Q: What surface does the nanobody cover on this target, a transcriptional regulator from Streptosporangiaceae?

The target sequence, possibly a single domain, is: MAPTIRLRDGVPERLKKLFDCSTDMALAETIGIDQSQWSRVARGVSAPGPAFQAQLLLAVEGKDLDFYTLFEVVKGETERRSA

The starting nanobody is: QVQLQESGGGLVQPGGSLRLSCAASGSIFGIIYMGWYRQDPGKGRELVALIFSVGVTNYAGSVKGRFTISRDNAKNTVYLEMSSLKPEDTAVYYCNALVTLPSGRHRLFWGQGTQVTVSS

Computed backbone of the complex, before any changes:
Amino acid sequence: MAPTIRLRDGVPERLKKLFDCSTDMALAETIGIDQSQWSRVARGVSAPGPAFQAQLLLAVEGKDLDFYTLFEVVKGETERRSA
Amino acid sequence: QVQLQESGGGLVQPGGSLRLSCAASGSIFGIIYMGWYRQDPGKGRELVALIFSVGVTNYAGSVKGRFTISRDNAKNTVYLEMSSLKPEDTAVYYCNALVTLPSGRHRLFWGQGTQVTVSS
């Protein structure tokens, strides 16, 4: 799998505290991301795309959180299909 | 302190169009985003569209190409142009805004909701 970006472990819980939310649904609403998309990214099923990354960074503007606080680069092995 | 007032809902035939408006007022240092959610009976609210102050937009997949979100910064107002409406778009539409208060705190505010009914 090619290198990709994931939401860091513990970020959903950190953000719930930051925004005073008790559930992932309330958090997704507060940061303005679709709940299904939030869930898939938070569980590691889907990578956060550029729009997801931008929305989250904008939602936390002014909170001393940046890309590397929220996300991490994950190395993967690319499966080669007879190119 | 911060109030959101929606308008523009109503009854429309399938294939029709509506324009929703929402104006924010009160003690606002900045607006991170404004947008629209909708709520089906028996479910939580789901995202429809958002627009950030820098112009970045996000749409639910089910409304892409049919709905357009825009904003008037001078009036702190967001609009949702809805076209090609379908019965499944029937819902209460809520305006919201993630606001930076003068204190520096980020807080989400909601409007009271406006009913959109698409009946065949």

A: The surface of interest is largely helical, taking in target residues L18, F19, E29 to I31, P50, A51, A54, Q55, L58 and A59, with D20, G32, E61 and K63 in adjoining loops. The starting binder has no reliable predicted placement there or elsewhere. All structures and binding effects here are computed, and none is experimentally tested.

Each step mutates the template, meaning the best design so far. Numbering runs sequentially along each chain, not by an antibody scheme.

Q: Do N58H in CDR2 and H106P in CDR3 reduce the binder's affinity for the target?

A: Yes, they reduce the predicted affinity, so the starting design stays the template. Neither version has a dependable pose, so contacts cannot explain the difference.

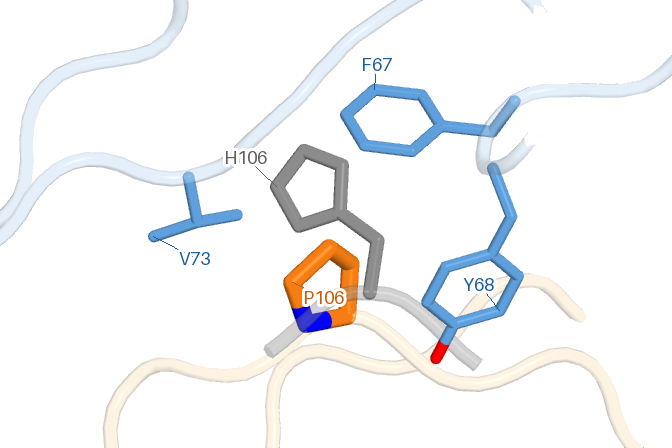
H106P is shown near target F67, Y68 and V73, with the old binder overlaid on the new pose, the old side chain gray, the new one orange and target residues blue. The close-ups each come from a single predicted structure, whose polar contacts are dashed; the text goes by what most predictions agree on, which may be fewer bonds.

Q: Would I32V and Y33L, both in CDR1, likely compromise the binder's hold?

A: Yes, the predicted hold loosens, and both are dropped. Each shrinks a side chain, but with the binder's placement uncertain before and after, the cause is unclear.

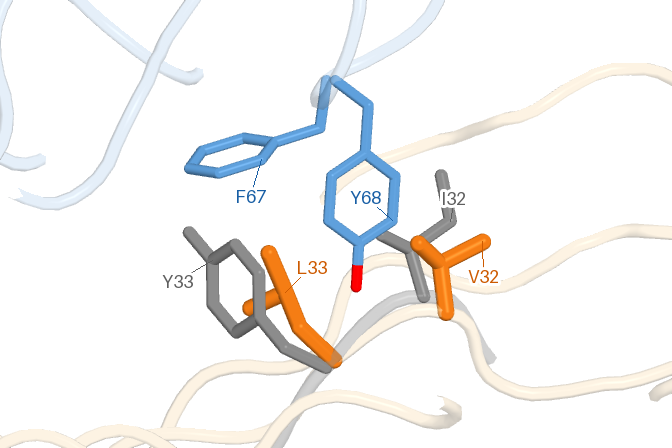
I32V and Y33L appear near target F67 and Y68, with the old binder overlaid on the new pose.

Q: Is binding stronger or weaker with Y33R in CDR1 and R105K in CDR3?

A: Far stronger, by prediction, and this variant becomes the template. The binder now takes a defined pose, with its R33 hydrogen bonding to the backbone of target E29, T30 and I31. Arginine's long side chain ends in several hydrogen bond donors, which suit exposed backbone carbonyls. Binder K105 only grazes target K63, so R33 looks the likelier cause, though this step cannot separate them.

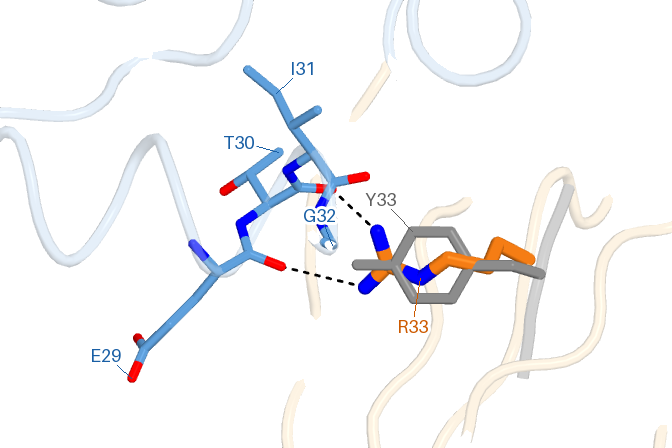
Y33R is shown with target E29, T30, I31 and G32.

Q: Does R33L, with L108N in CDR3, reduce affinity?

A: Yes, predicted affinity falls sharply, and the template stands. Leucine's side chain cannot make R33's hydrogen bonds, while polar asparagine replaces a leucine resting against target E29 and T30. Either loss could explain why the binder no longer has a reliable pose.

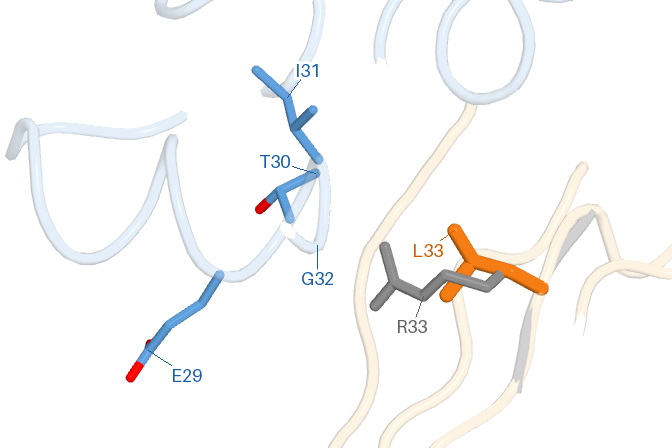
R33L is overlaid on the template's pose beside target E29 to G32.

Q: Would R33G, with L50I in CDR2, likely compromise the hold?

A: Yes, severely, according to the prediction. Glycine removes the side chain that reaches the backbone of target E29 to I31. Binder L50 lies against target G32, and isoleucine keeps its greasy character but branches differently. No trustworthy pose remains to show which matters more.

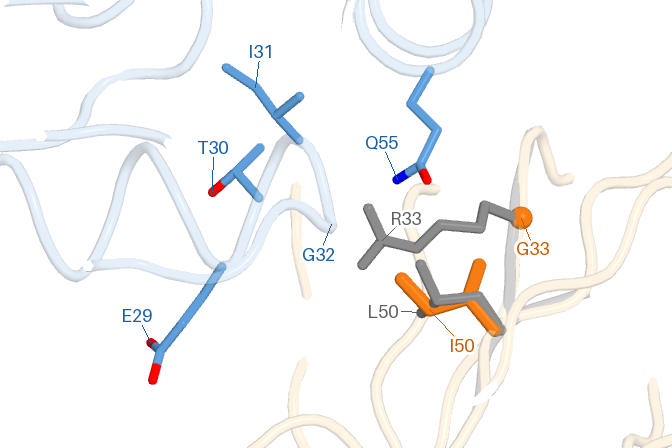
R33G and L50I are overlaid on the template's pose near target E29 to G32 and Q55.

Q: Which word fits binding with R33N and L108V, stronger or weaker?

A: Weaker, by a wide predicted margin, with no settled placement. Asparagine can donate hydrogen bonds but may be too short to reach the target backbone as arginine does. Valine likewise offers less reach than binder L108 toward target E29 and T30.

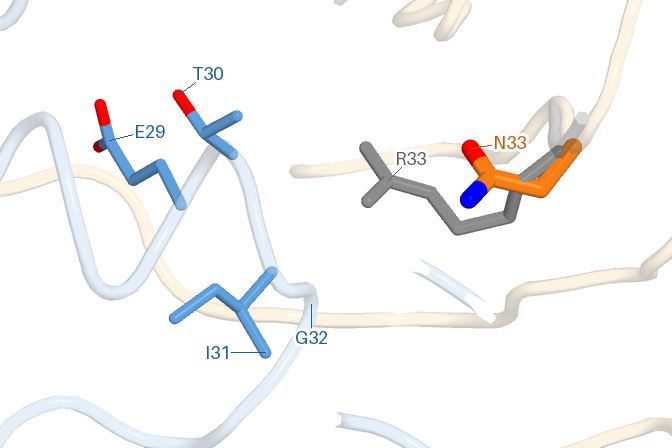
R33N is overlaid on the template's pose next to target E29 to G32.

Q: Do R107Q and L108N, both in CDR3, reduce affinity?

A: Yes, the computed drop is large. In the template, binder R107 hydrogen bonds to the backbone of target L18 and leans on D20, while binder L108 meets target E29 and T30. The pose becomes uncertain even with R33 present, which suggests that R33 needs support from CDR3.

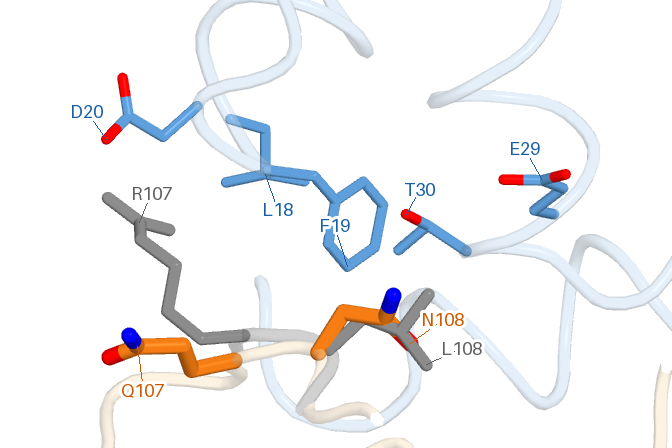
R107Q and L108N are shown with target L18, F19, D20, E29 and T30.

Q: Would R33H with K105R likely compromise the hold?

A: Unlikely; the predicted hold stays about the same, and the template is kept. Binder H33 hydrogen bonds to the backbone of target T30 and I31 and sits against I31 and G32. Binder R105 trades lysine's faint touch on target K63 for a salt bridge with target D20. Binder L98 gains contact with target T30, but binder Y37, N58 and R107 lose their respective hydrogen bonds to target E29, Q55 and L18.

This variant differs from the starting design only by Y33H, so a change at position 33 alone can deliver a large predicted gain.

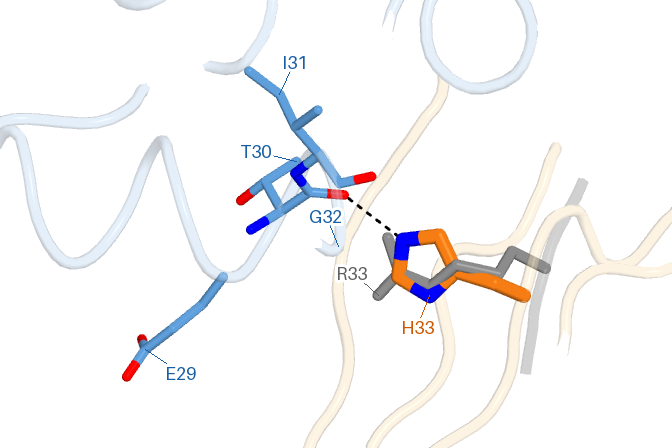
R33H is shown beside target E29, T30, I31 and G32.

Q: Is binding stronger or weaker for R33Q together with G104S in CDR3?

A: Much weaker, in the model, and the pose is unresolved. Glutamine lacks arginine's charge and histidine's ring, and may fit the target backbone less well. Binder G104 hydrogen bonds through its own backbone to target K63, and serine could disfavor the loop shape that allows this.

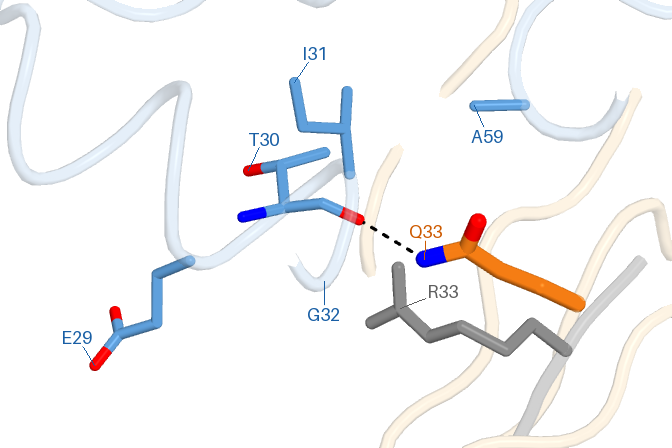
R33Q appears with target E29 to G32 and A59.

Q: Does R33Y, with F52V in CDR2, reduce affinity?

A: Yes, it is expected to fall a long way. Tyrosine returns in place of the backbone-bonding arginine, and the placement is again uncertain. Valine also removes the ring that binder F52 lays against target Q55 and L58, so neither mutation takes sole blame.

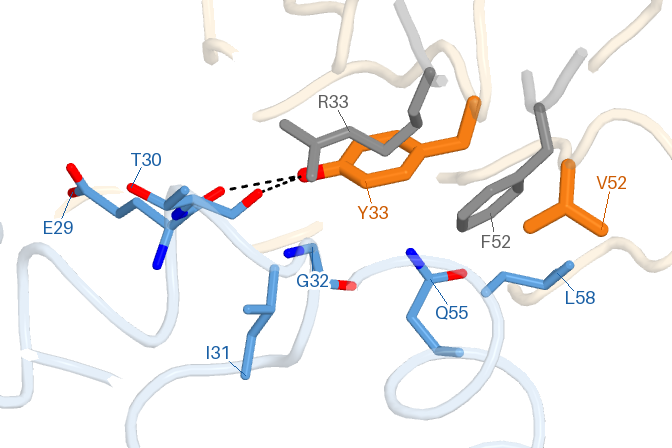
R33Y and F52V are shown with target E29 to G32, Q55 and L58.

Q: Would R33N with H106Y likely compromise the hold?

A: Yes, the modeled hold is far looser, with no dependable pose. Binder H106 nestles against target F19, V60 and K63 and hydrogen bonds to the backbone of A59 and E61. Tyrosine may be too large there, although the loss of R33 could be enough to explain the result.

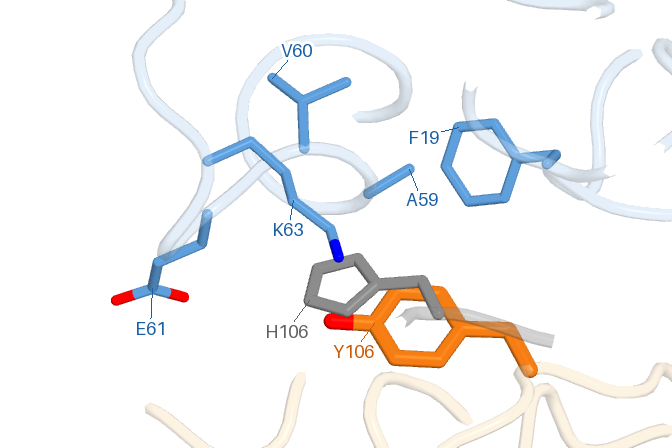
H106Y is shown among target F19, A59, V60, E61 and K63.

Q: Which describes binding with F52Q and V54A in CDR2, stronger or weaker?

A: Stronger, by prediction, and both mutations enter the template. Binder Q52 keeps phenylalanine's contact with target L58 and adds a hydrogen bond to target Q55, whose amide suits a polar partner. Meanwhile, binder N58 loses its own bond to that glutamine. Binder V54 only brushes target L58, and alanine makes no lasting contact. The new bond may help, but neither mutation is tested alone.

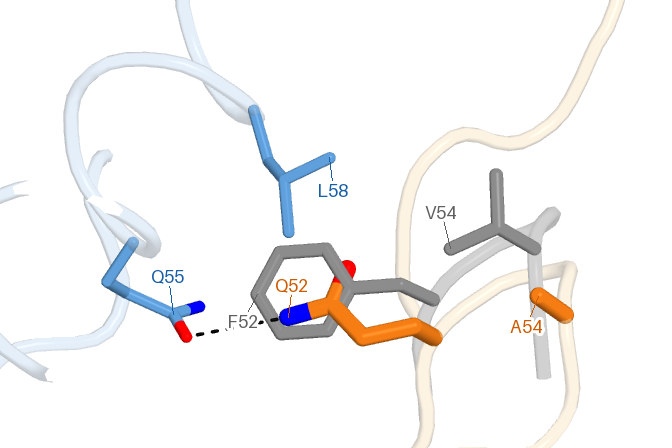
F52Q and V54A are shown with target Q55 and L58.

Q: Do L98G and G104Y in CDR3 reduce affinity?

A: Yes, predicted affinity drops steeply, and the placement becomes unreliable. Glycine removes the side chain that binder L98 sets against target A59. Tyrosine adds bulk where the backbone of binder G104 bonds to target K63. Lost packing and a distorted loop are both plausible causes.

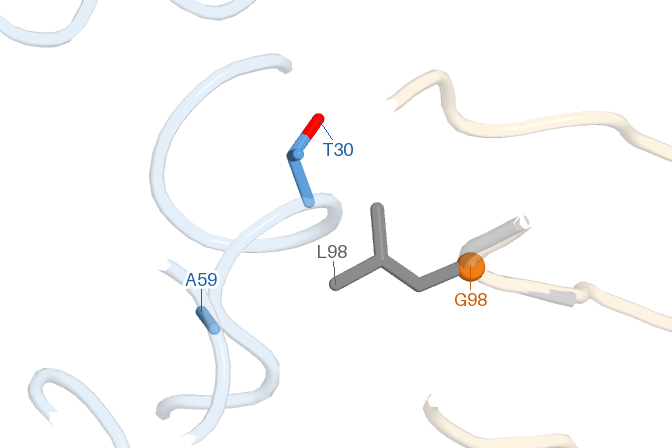
L98G is overlaid on the template's pose near target T30 and A59.

Q: Would R107L and L108I likely compromise the hold?

A: Yes, the prediction is a much poorer hold, without a clear pose. In this template, binder R107 rests on target F19, and binder L108 on target E29 and T30. Leucine gives up arginine's reach and charge, and isoleucine moves a branch closer to the backbone. Hydrophobic character alone seems insufficient for this pair.

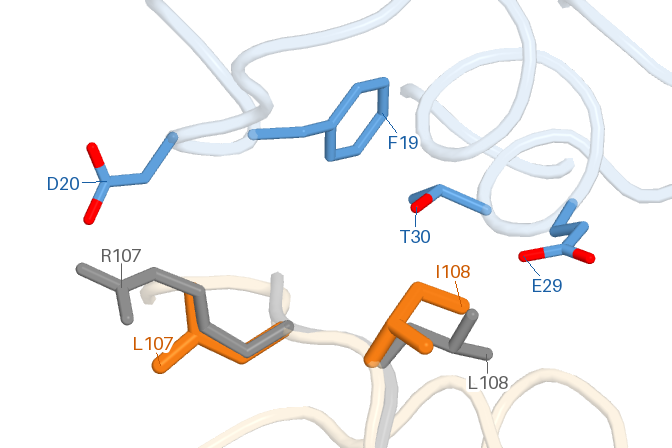
R107L and L108I are overlaid on the template's pose beside target F19, D20, E29 and T30.

Q: Is binding stronger or weaker with Q52A and N58Y in CDR2?

A: Stronger, in the model, and this becomes the template. Binder A52 gives up the hydrogen bond to target Q55 and sits against target L58 and E61. Binder Y58 covers target P50, A51 and A54, where asparagine has no stable contact. Those small nonpolar residues make a natural seat for an aromatic ring.

The pose also shifts. Binder R33 releases the backbone of target E29 and T30, bonds to that of Q55 and touches target L58. Binder I32 gains contact with target A59, while binder Y37 leaves target E29. The gain may reflect this whole rearrangement.

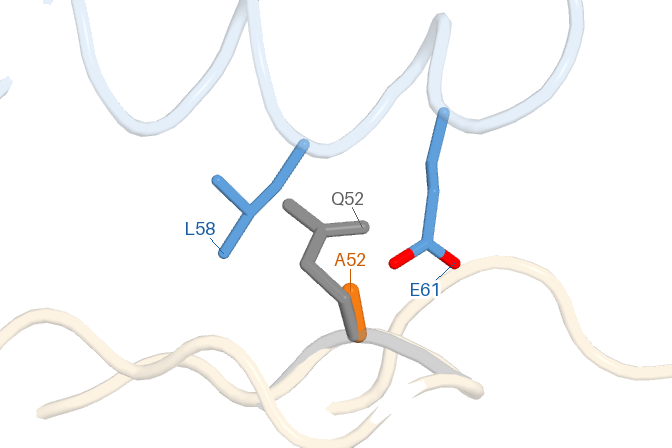
Q52A appears with target L58 and E61, with the old binder overlaid on the new pose.

Q: Do A52R and L108H reduce affinity?

A: Yes, greatly, by computed estimate, and no convincing pose remains. Binder A52 lies close to target L58 and E61, so arginine may be too bulky in this arrangement despite the nearby negative charge. Histidine also puts a polar ring where binder L108 meets target T30.

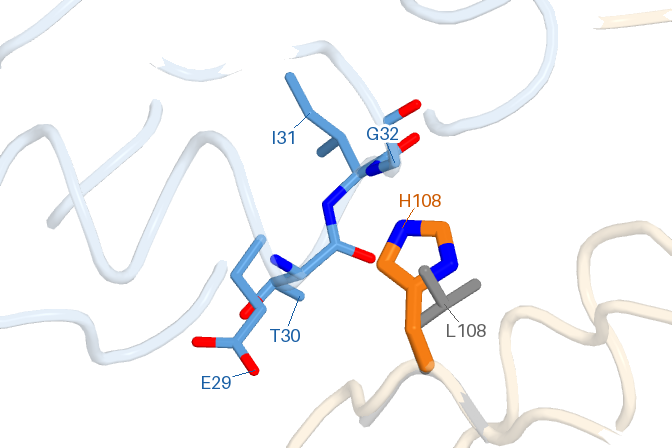
L108H is overlaid on the template's pose near target E29 to G32.

Q: Would Y58L and L98D likely compromise the hold?

A: Yes, the expected loss is large, and the placement is in doubt. Leucine lacks the flat ring that binder Y58 spreads over target P50, A51 and A54. Aspartate brings a charge to where binder L98 touches target T30 and A59, and burying it would probably be costly.

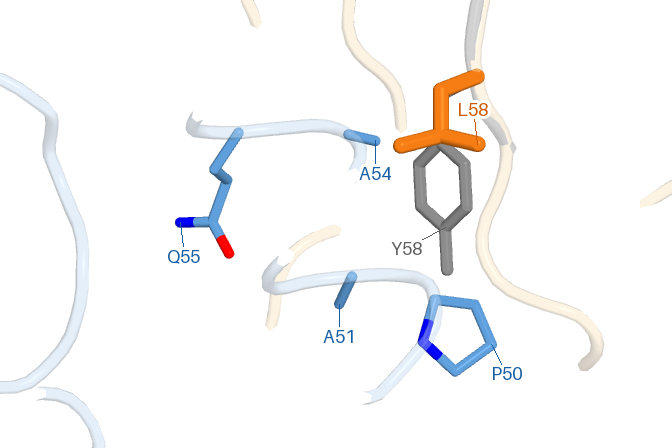
Y58L is overlaid on the template's pose beside target P50, A51, A54 and Q55.

Q: Which design comes out best overall?

A: It is the template carrying Y33R, F52A, V54A, N58Y and R105K relative to the start. Its predicted binding is far better than the starting design's, and its interface is modeled with confidence.

Its sequence is: QVQLQESGGGLVQPGGSLRLSCAASGSIFGIIRMGWYRQDPGKGRELVALIASAGVTYYAGSVKGRFTISRDNAKNTVYLEMSSLKPEDTAVYYCNALVTLPSGKHRLFWGQGTQVTVSS

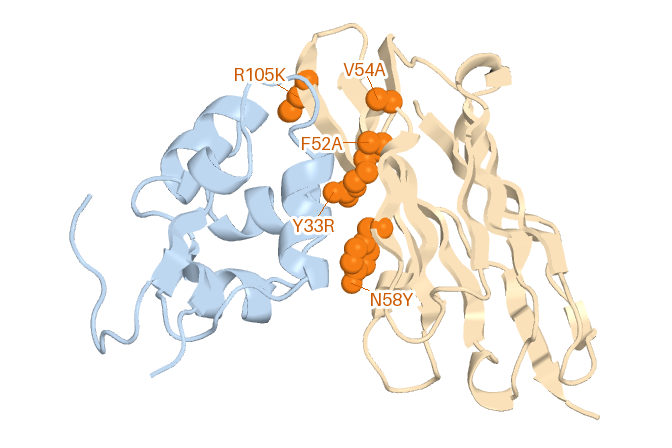
The final complex shows the target in pale blue and the binder in pale orange, with side chains that differ from the start as orange spheres.

Q: What does this target want from a binder?

A: The predictions favor a side chain at binder position 33 that can hydrogen bond to the target backbone. Arginine does so at target I31 and Q55 in the final pose, and histidine performs comparably in an earlier template when paired with R105.

Along the target helix from P50 to A59, they favor mostly nonpolar packing from binder I32, L47, L50 and L98, with an aromatic Y58 paired with a small A52. Polar contacts complete the fit: binder Y37 hydrogen bonds to target Q55, and binder S53 and the backbone of binder A54 bond to target E61. In CDR3, they favor keeping H106, which touches target F19 and bonds to K63, and L108, which rests on target T30.

They disfavor variants with leucine, glycine, asparagine, glutamine or tyrosine at binder position 33, arginine at 52, or replacements of L98, G104, H106, R107 or L108. Those mutations all come in pairs, so each individual warning is an inference.